The target is a DUF5615 domain-containing protein from the Terrabacteria group.

Target sequence: MRLLLDAHFDPAVARTLRERGHDVMAAVDLGPEVYQASDAELLEFAAAESRALVTRNVRDFVLLHAEWLAQERSHAGIILVHTRTIPQGERGAEIRALERLLRKPPAVDLADSVIWLRP

Starting binder sequence: QEVEESDGYLFERRIARVFYSIAQMFVDEPEEFLEIVIEALERVLEALRELRRSGSPEERAERIRRYAAFIRGLAEGLERLEELRRRRRRRRR

Predicted complex (target, then binder):
Amino acid sequence: MRLLLDAHFDPAVARTLRERGHDVMAAVDLGPEVYQASDAELLEFAAAESRALVTRNVRDFVLLHAEWLAQERSHAGIILVHTRTIPQGERGAEIRALERLLRKPPAVDLADSVIWLRP
Amino acid sequence: QEVEESDGYLFERRIARVFYSIAQMFVDEPEEFLEIVIEALERVLEALRELRRSGSPEERAERIRRYAAFIRGLAEGLERLEELRRRRRRRRR
Repeated sequence: MRLLLDAHFDPAVARTLRERGHDVMAAVDLGPEVYQASDAELLEFAAAESRALVTRNVRDFVLLHAEWLAQERSHAGIILVHTRTIPQGERGAEIRALERLLRKPPAVDLADSVIWLRP
Repeated sequence: QEVEESDGYLFERRIARVFYSIAQMFVDEPEEFLEIVIEALERVLEALRELRRSGSPEERAERIRRYAAFIRGLAEGLERLEELRRRRRRRRR
């Protein structure tokens, strides 16, 4: 499973997971074309790289997912993070939750799916 | 039979399935779910306004059909949220 963290995540989260052997990139480390991208452009980039997109922007990405389904466009998955269960800025909690998912991925790939990151 | 209707019907089902999944996370925060719905409707309105300025009449008609199906799917998701909330209230009694 390959992940892309949106620009609101600290790149240290991705770096720590990479040090542990996981294929995780942070948008902020990929240059302004990626970290300044619109939500649609970011999802396009993630899809082209076969990365599930990790985001806290629940409303915008739920709507974008629905629009892509309408247009028969595909993505490699959207992983939503609820701030109430995994507070923003708590990198340890973010790393633990993401690594748990990466070590025990869903049996079916995440293509065209939206899931919640469990704390 | 119903090739075009089946395609639009599947689109509706996918949209309802997305909001069905989301409804469970917002059963205790219905105002946040309502804000998602409001934003969805605002995006549809914006898209319809843009549609007036572009494309052939046939392209506009096809886009309008897709947005109508999106709205119907969204409505079913709202109904599911209300059903989940009714079940939550019954268990508390």

All structures here are computed, and every effect on binding is a judgment drawn from a predicted interface rather than a measurement.

The first variant, F26I, is predicted to diminish binding sharply. In the starting binder, F26 lies in the first helix and rests against the target's V58 and W116. With isoleucine there, the binder can no longer be placed reliably on the target. Both side chains are hydrophobic, so the loss probably reflects shape: a short, branched group cannot cover the same surface as a flat ring. The starting design remains the template for further changes.

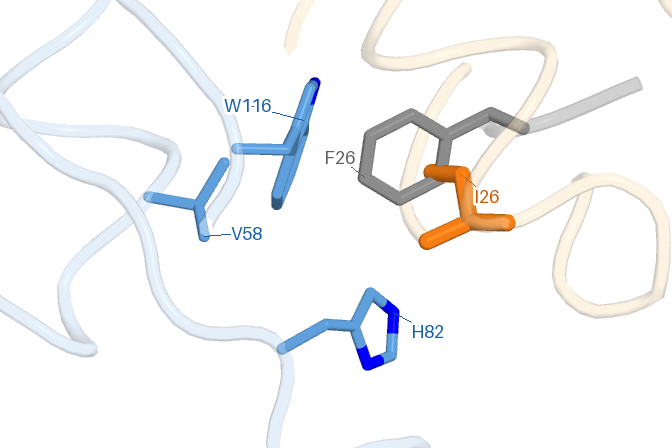
F26I is shown beside the target's V58, H82 and W116, with the old side chain in gray, the new one in orange and target residues in blue. In every panel, a dashed line is a polar contact in that particular model; only those that persist from model to model count as bonds in the text.

M25E, one position earlier in that helix, is predicted to boost binding. The methionine leans on the target's W116, and glutamate keeps this contact while adding a salt bridge to R118. Its methylene groups can lie along the ring as its carboxylate reaches the arginine, which likely explains the gain. Nearby, the binder's S21 gains a hydrogen bond to W116, its F26 reaches H82, and its V18 meets V62. This variant becomes the template.

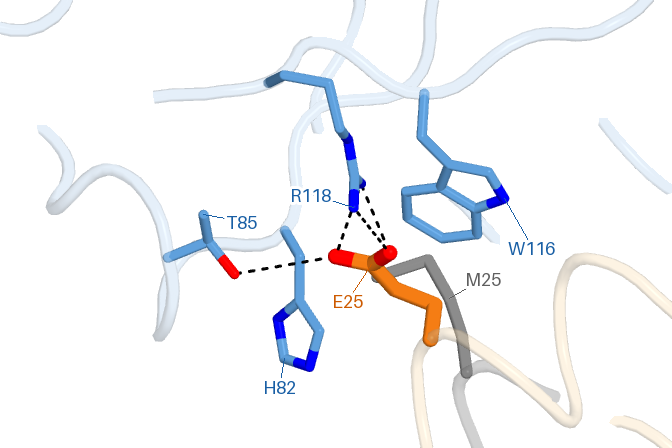
M25E is shown with the target's H82, T85, W116 and R118.

Trimming the same side chain with E25A is predicted to diminish binding. Alanine only grazes the target's W116 and cannot pair with R118. The binder's S21 also loses its hydrogen bond, and several hydrophobic contacts rearrange. The result supports the idea that reach and negative charge are useful here, and E25 stays.

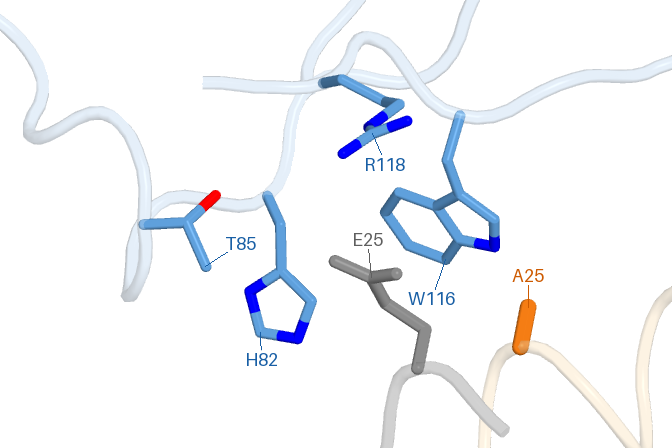
E25A is shown with the target's H82, T85, W116 and R118.

Combining E25D, F26E, E29D and A40P brings a large predicted drop in binding, and no dependable complex emerges. In the template, the loop residue E29 hydrogen bonds to the target's H82 and pairs with R84, while A40 in the second helix brushes L63. The variant shortens the acidic side chains at 25 and 29, replaces the ring at 26 with a charge, and puts proline in a helix. Any of these could do harm, and their effects cannot be separated.

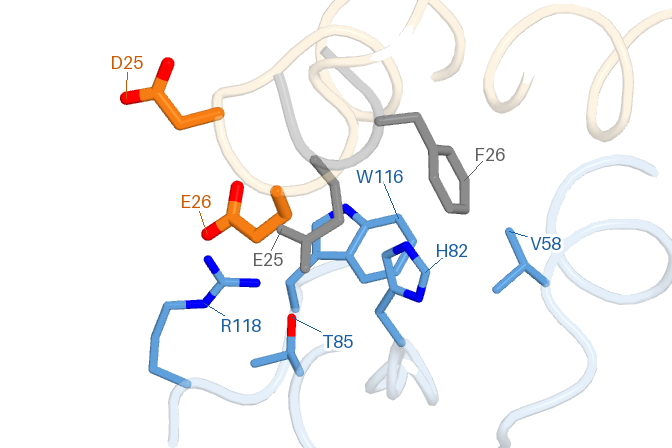
F26E and E25D, with the variant laid onto the template's pose, are shown near the target's V58, H82, T85, W116 and R118.

On its own, F26A is predicted to diminish binding severely. The template's phenylalanine touches the target's V58, H82 and W116, and with only a methyl group left, the binder's position becomes uncertain. Together with F26I, this suggests that the ring anchors the interface.

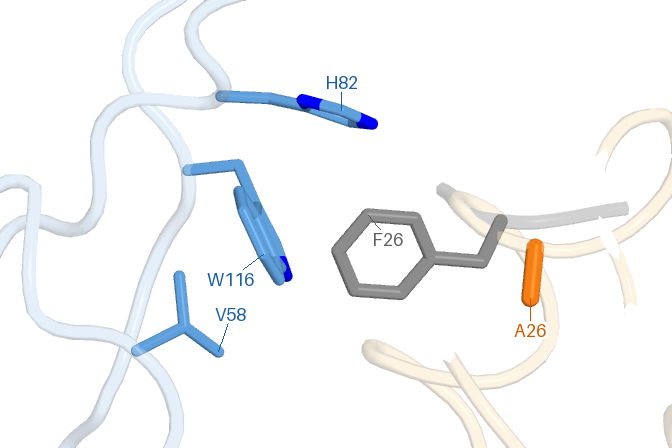
F26A, with the variant laid onto the template's pose, is shown beside the target's V58, H82 and W116.

With F26W, predicted binding is diminished, though less than with isoleucine or alanine. Tryptophan keeps the contacts with the target's V58, H82 and W116 and even adds a hydrogen bond to H82, so the contacts alone do not explain the decline. The site may accept an aromatic ring yet fit the smaller phenylalanine more comfortably.

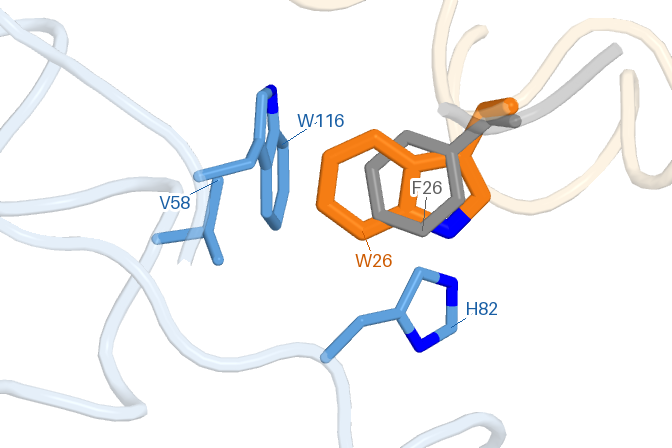
F26W is shown with the target's V58, H82 and W116.

A variant carrying V18L, E25L, E29K and E35D is predicted to diminish binding greatly, and it has no trustworthy placement on the target. In the template, V18 sits against the target's V62 and V114, and E35 lightly touches R59. Leucine at 25 cannot pair with the target's R118, and lysine at 29 brings a positive charge to the position that paired with R84. Those charge changes are plausible causes, but no substitution is isolated.

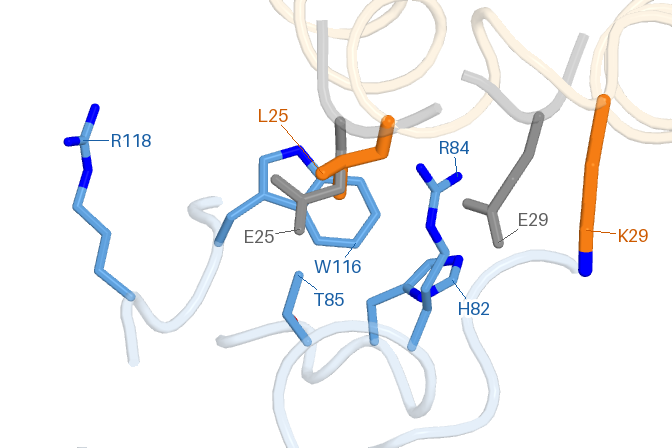
E25L and E29K are shown near the target's H82, R84, T85, W116 and R118.

Predicted binding also falls steeply with R14L, V18E, R43N and R66K, again leaving the arrangement of the complex unresolved. The template's R14 lies against the target's L69, its R43 forms salt bridges with D60 and E67, and its R66, in the third helix, pairs with E72. Glutamate at 18 would put a charge against the target's valines, which is generally costly, although the other substitutions may share the responsibility.

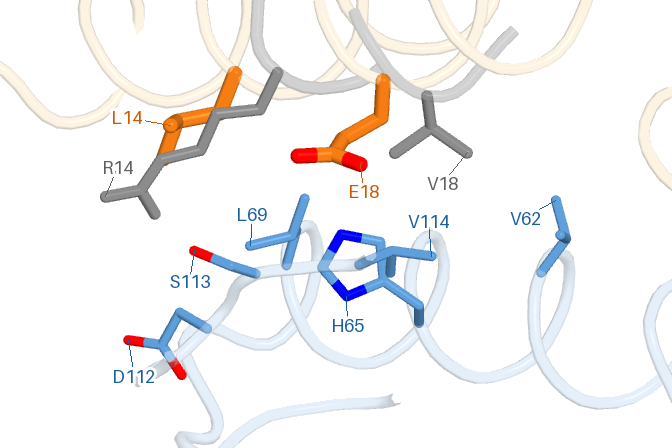
V18E and R14L are shown near the target's V62, H65, L69, D112, S113 and V114.

Q24E is predicted to boost binding. Neither glutamine nor glutamate at this position in the first helix makes a lasting contact with the target. Elsewhere, the binder's D7 no longer sits close to the like-charged target E72, but that distant change is weak evidence for a cause. The effect may be indirect, through the helix or the binder's overall charge. The template now carries E24 and E25.

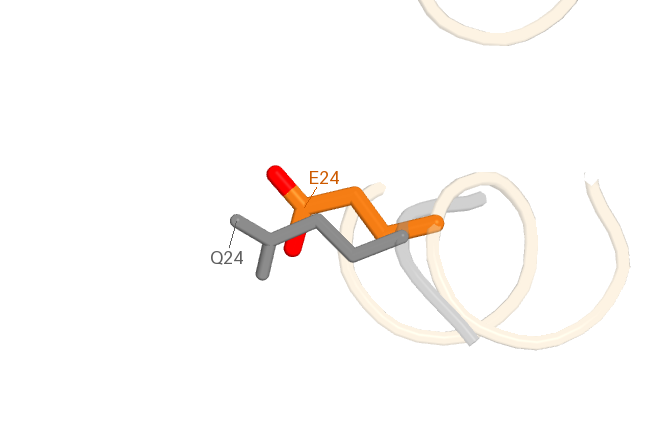
Q24E is shown with no target residue close enough to be drawn.

A47T, in the second helix, is predicted to diminish binding. Neither residue engages the target steadily, and the binder's E39 actually gains a salt bridge to the target's R59, so the contacts offer no explanation. Threonine is less suited to helices than alanine and may disturb the binder's own structure.

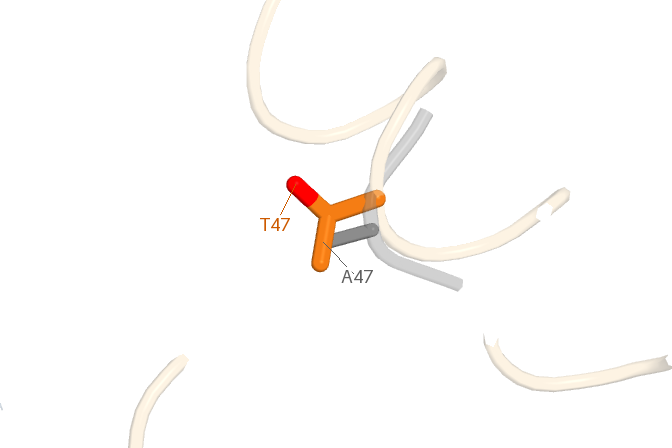
A47T is shown with no target residue close enough to be drawn.

Together, V18I, S21Y, E29D and R66H are predicted to diminish binding substantially. Isoleucine at 18 extends from the target's V62 to H65 and V114. Tyrosine at 21 spreads over V114, I115 and W116 in place of serine's hydrogen bond. Aspartate at 29 keeps the salt bridge to R84 but loses H82, and histidine at 66 trades the E72 salt bridge for contact with A70, including a backbone hydrogen bond.

The binder also shifts, pulling its F11 and R14 off the target's L69 while its N-terminal end finds P106 and A107. New contacts apparently fail to make up for the displaced ones, though no single substitution can be blamed.

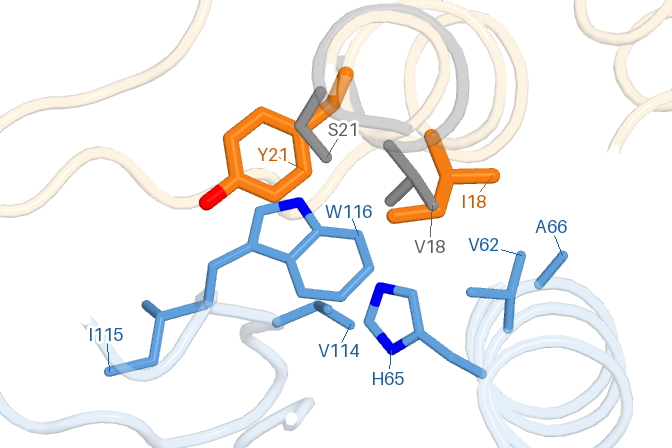
V18I and S21Y are shown with the target's V62, H65, A66, V114, I115 and W116.

For I64H, the prediction is strongly diminished binding. This position in the third helix has no persistent contact with the target before or after, yet the binder moves. Its F11, R14 and I15 lose the target's A70, L69 and A66, respectively, while its E32 and E39 gain salt bridges to R59. A polar side chain at 64 may upset the packing between the binder's helices and so alter the face they present.

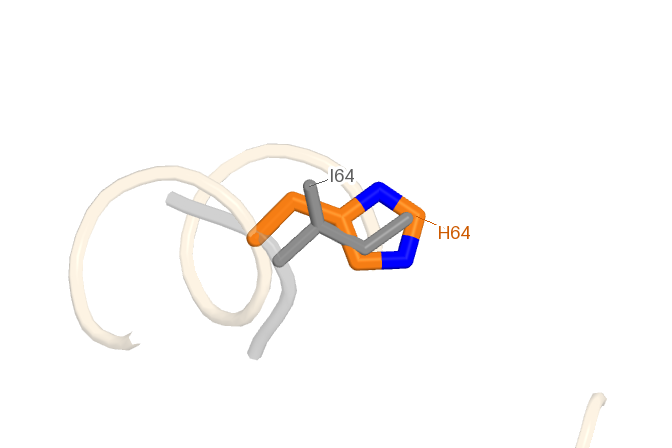
I64H is shown with the old binder laid onto the new pose and no target residue close enough to be drawn.

The set F11Y, V18F, I22Y and I36L is predicted to diminish binding by a wide margin. Tyrosine at 11 keeps the target's L69 but loses A70, and phenylalanine at 18 touches V62 and V114. Tyrosine at 22 leaves V62 for V58 and W116, while leucine at 36 leaves R59 for V62 and L63. As the binder shifts, its F26 loses V58 and its S21 loses the hydrogen bond to W116. The added bulk, taken together, may crowd existing contacts out of place.

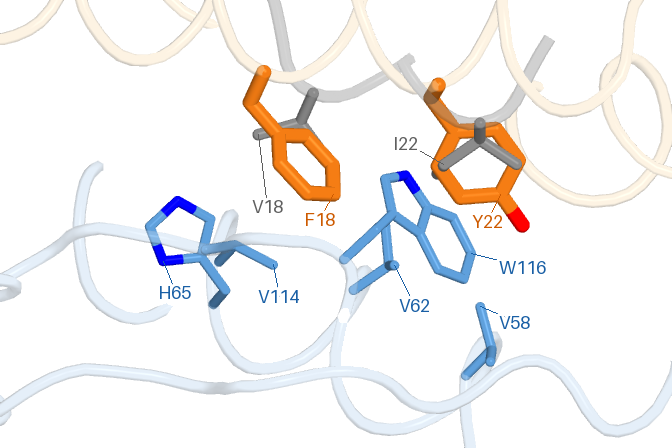
V18F and I22Y are shown with the target's V58, V62, H65, V114 and W116.

A large predicted loss of binding follows from F11I, V18I, E24Q and E25I. Isoleucine at 11 only skims the target's L69 and A70, although isoleucine at 18 adds H65 and V114. Position 24, back to glutamine, still has no regular partner. Isoleucine at 25 stays against H82 and W116 but gives up the R118 salt bridge. The binder's F26, though unchanged, loses V58, H82 and W116, which may matter most given its earlier sensitivity.

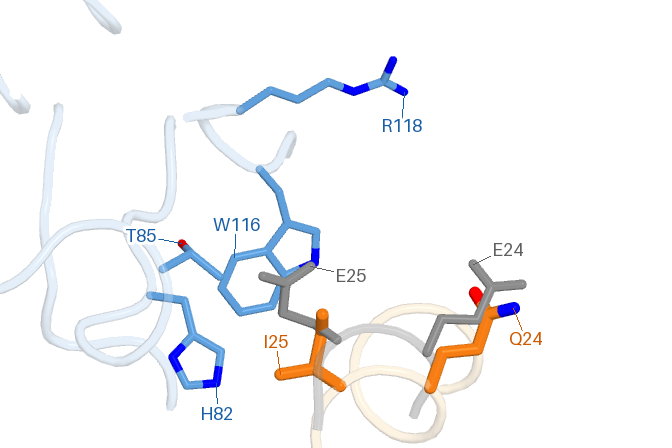
E25I and E24Q are shown near the target's H82, T85, W116 and R118.

I22M, F26Y, E29D and R66K are jointly predicted to diminish binding heavily. Methionine at 22 keeps the target's V62 and adds W116, tyrosine at 26 keeps phenylalanine's partners, and lysine at 66 still pairs with E72. Aspartate at 29 retains R84 but loses the hydrogen bond to H82, and the binder's E39 loses contact with R59. These modest changes do not readily account for so large a decline.

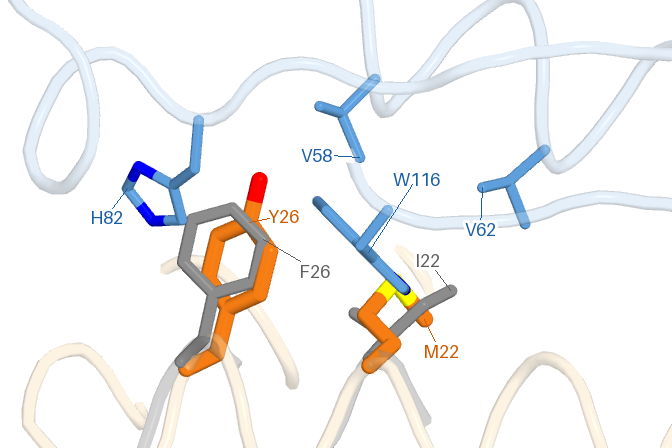
F26Y and I22M are shown with the target's V58, V62, H82 and W116.

L10R is predicted to leave binding essentially unchanged. Neither side chain at this position in the first helix holds onto the target. The binder's D7 returns to the vicinity of the target's E72 without evident cost, which argues against their separation explaining the gain from Q24E. The template keeps L10.

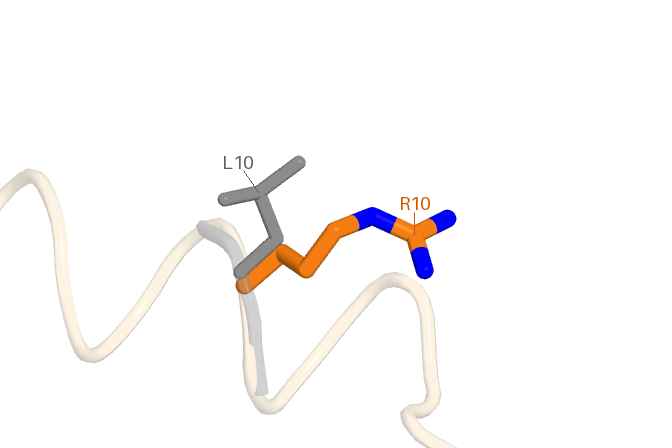
L10R is shown with no target residue close enough to be drawn.

The combination V18L, I22A, I36A and R43F is predicted to boost binding. Where valine touched the target's V62, leucine at 18 also reaches H65, A66 and V114. Alanine at 22 gives up V62 and just brushes W116, while alanine at 36 still meets R59. Phenylalanine at 43 exchanges arginine's L63 contact and E67 salt bridge for nonpolar contact with E67 and A70. The binder's F19 now settles against V62 and A66, and its I15 gains L69.

Smaller residues at 22 and 36 may make room for the larger hydrophobic groups to fit. The credit belongs to the whole set, especially since V18L also appeared in a variant that fared much worse. All four substitutions are carried forward.

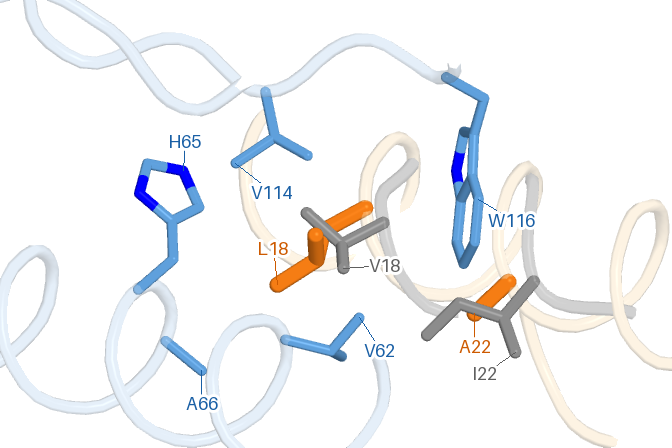
V18L and I22A are shown with the target's V62, H65, A66, V114 and W116.

This variant is the best design overall, with a confidently modelled interface and far better predicted binding than the start. It differs from the starting binder by V18L, I22A, Q24E, M25E, I36A and R43F.

Final binder sequence: QEVEESDGYLFERRIARLFYSAAEEFVDEPEEFLEAVIEALEFVLEALRELRRSGSPEERAERIRRYAAFIRGLAEGLERLEELRRRRRRRRR

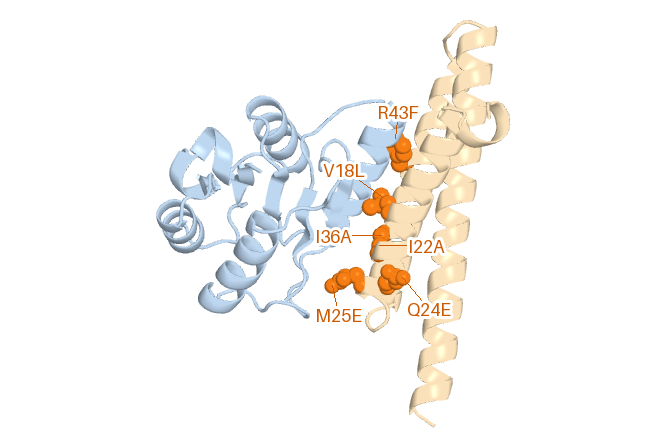
The whole final complex is shown with the target in pale blue, the binder in pale orange and the side chains that differ from the start as orange spheres.

For this target, the predictions favor phenylalanine at binder position 26, against the target's V58, H82 and W116. Beside it, they favor glutamate at 25, which lies along W116 and pairs with R118. Serine at 21 and glutamate at 29 supply hydrogen bonds to W116 and H82 in the best design, though neither is tested alone.

Along the target's helix from V62 to A70, the favored binder presents hydrophobic side chains at 11, 15, 18, 19, 43 and 70. Leucine at 18 and phenylalanine at 43 are supported only in combination with alanines at 22 and 36. Complementary charges flank this surface, with the binder's E32 and E39 meeting the target's R59 and its R66 meeting E72.

Away from the contact surface, the predictions favor glutamate at 24, alanine over threonine at 47, and isoleucine over histidine at 64. They argue against replacing F26, removing the charge at 25, or enlarging several side chains together without making room. An added hydrogen bond or salt bridge does not by itself improve predicted binding, and variants that pull the first helix off its hydrophobic partners fare poorly.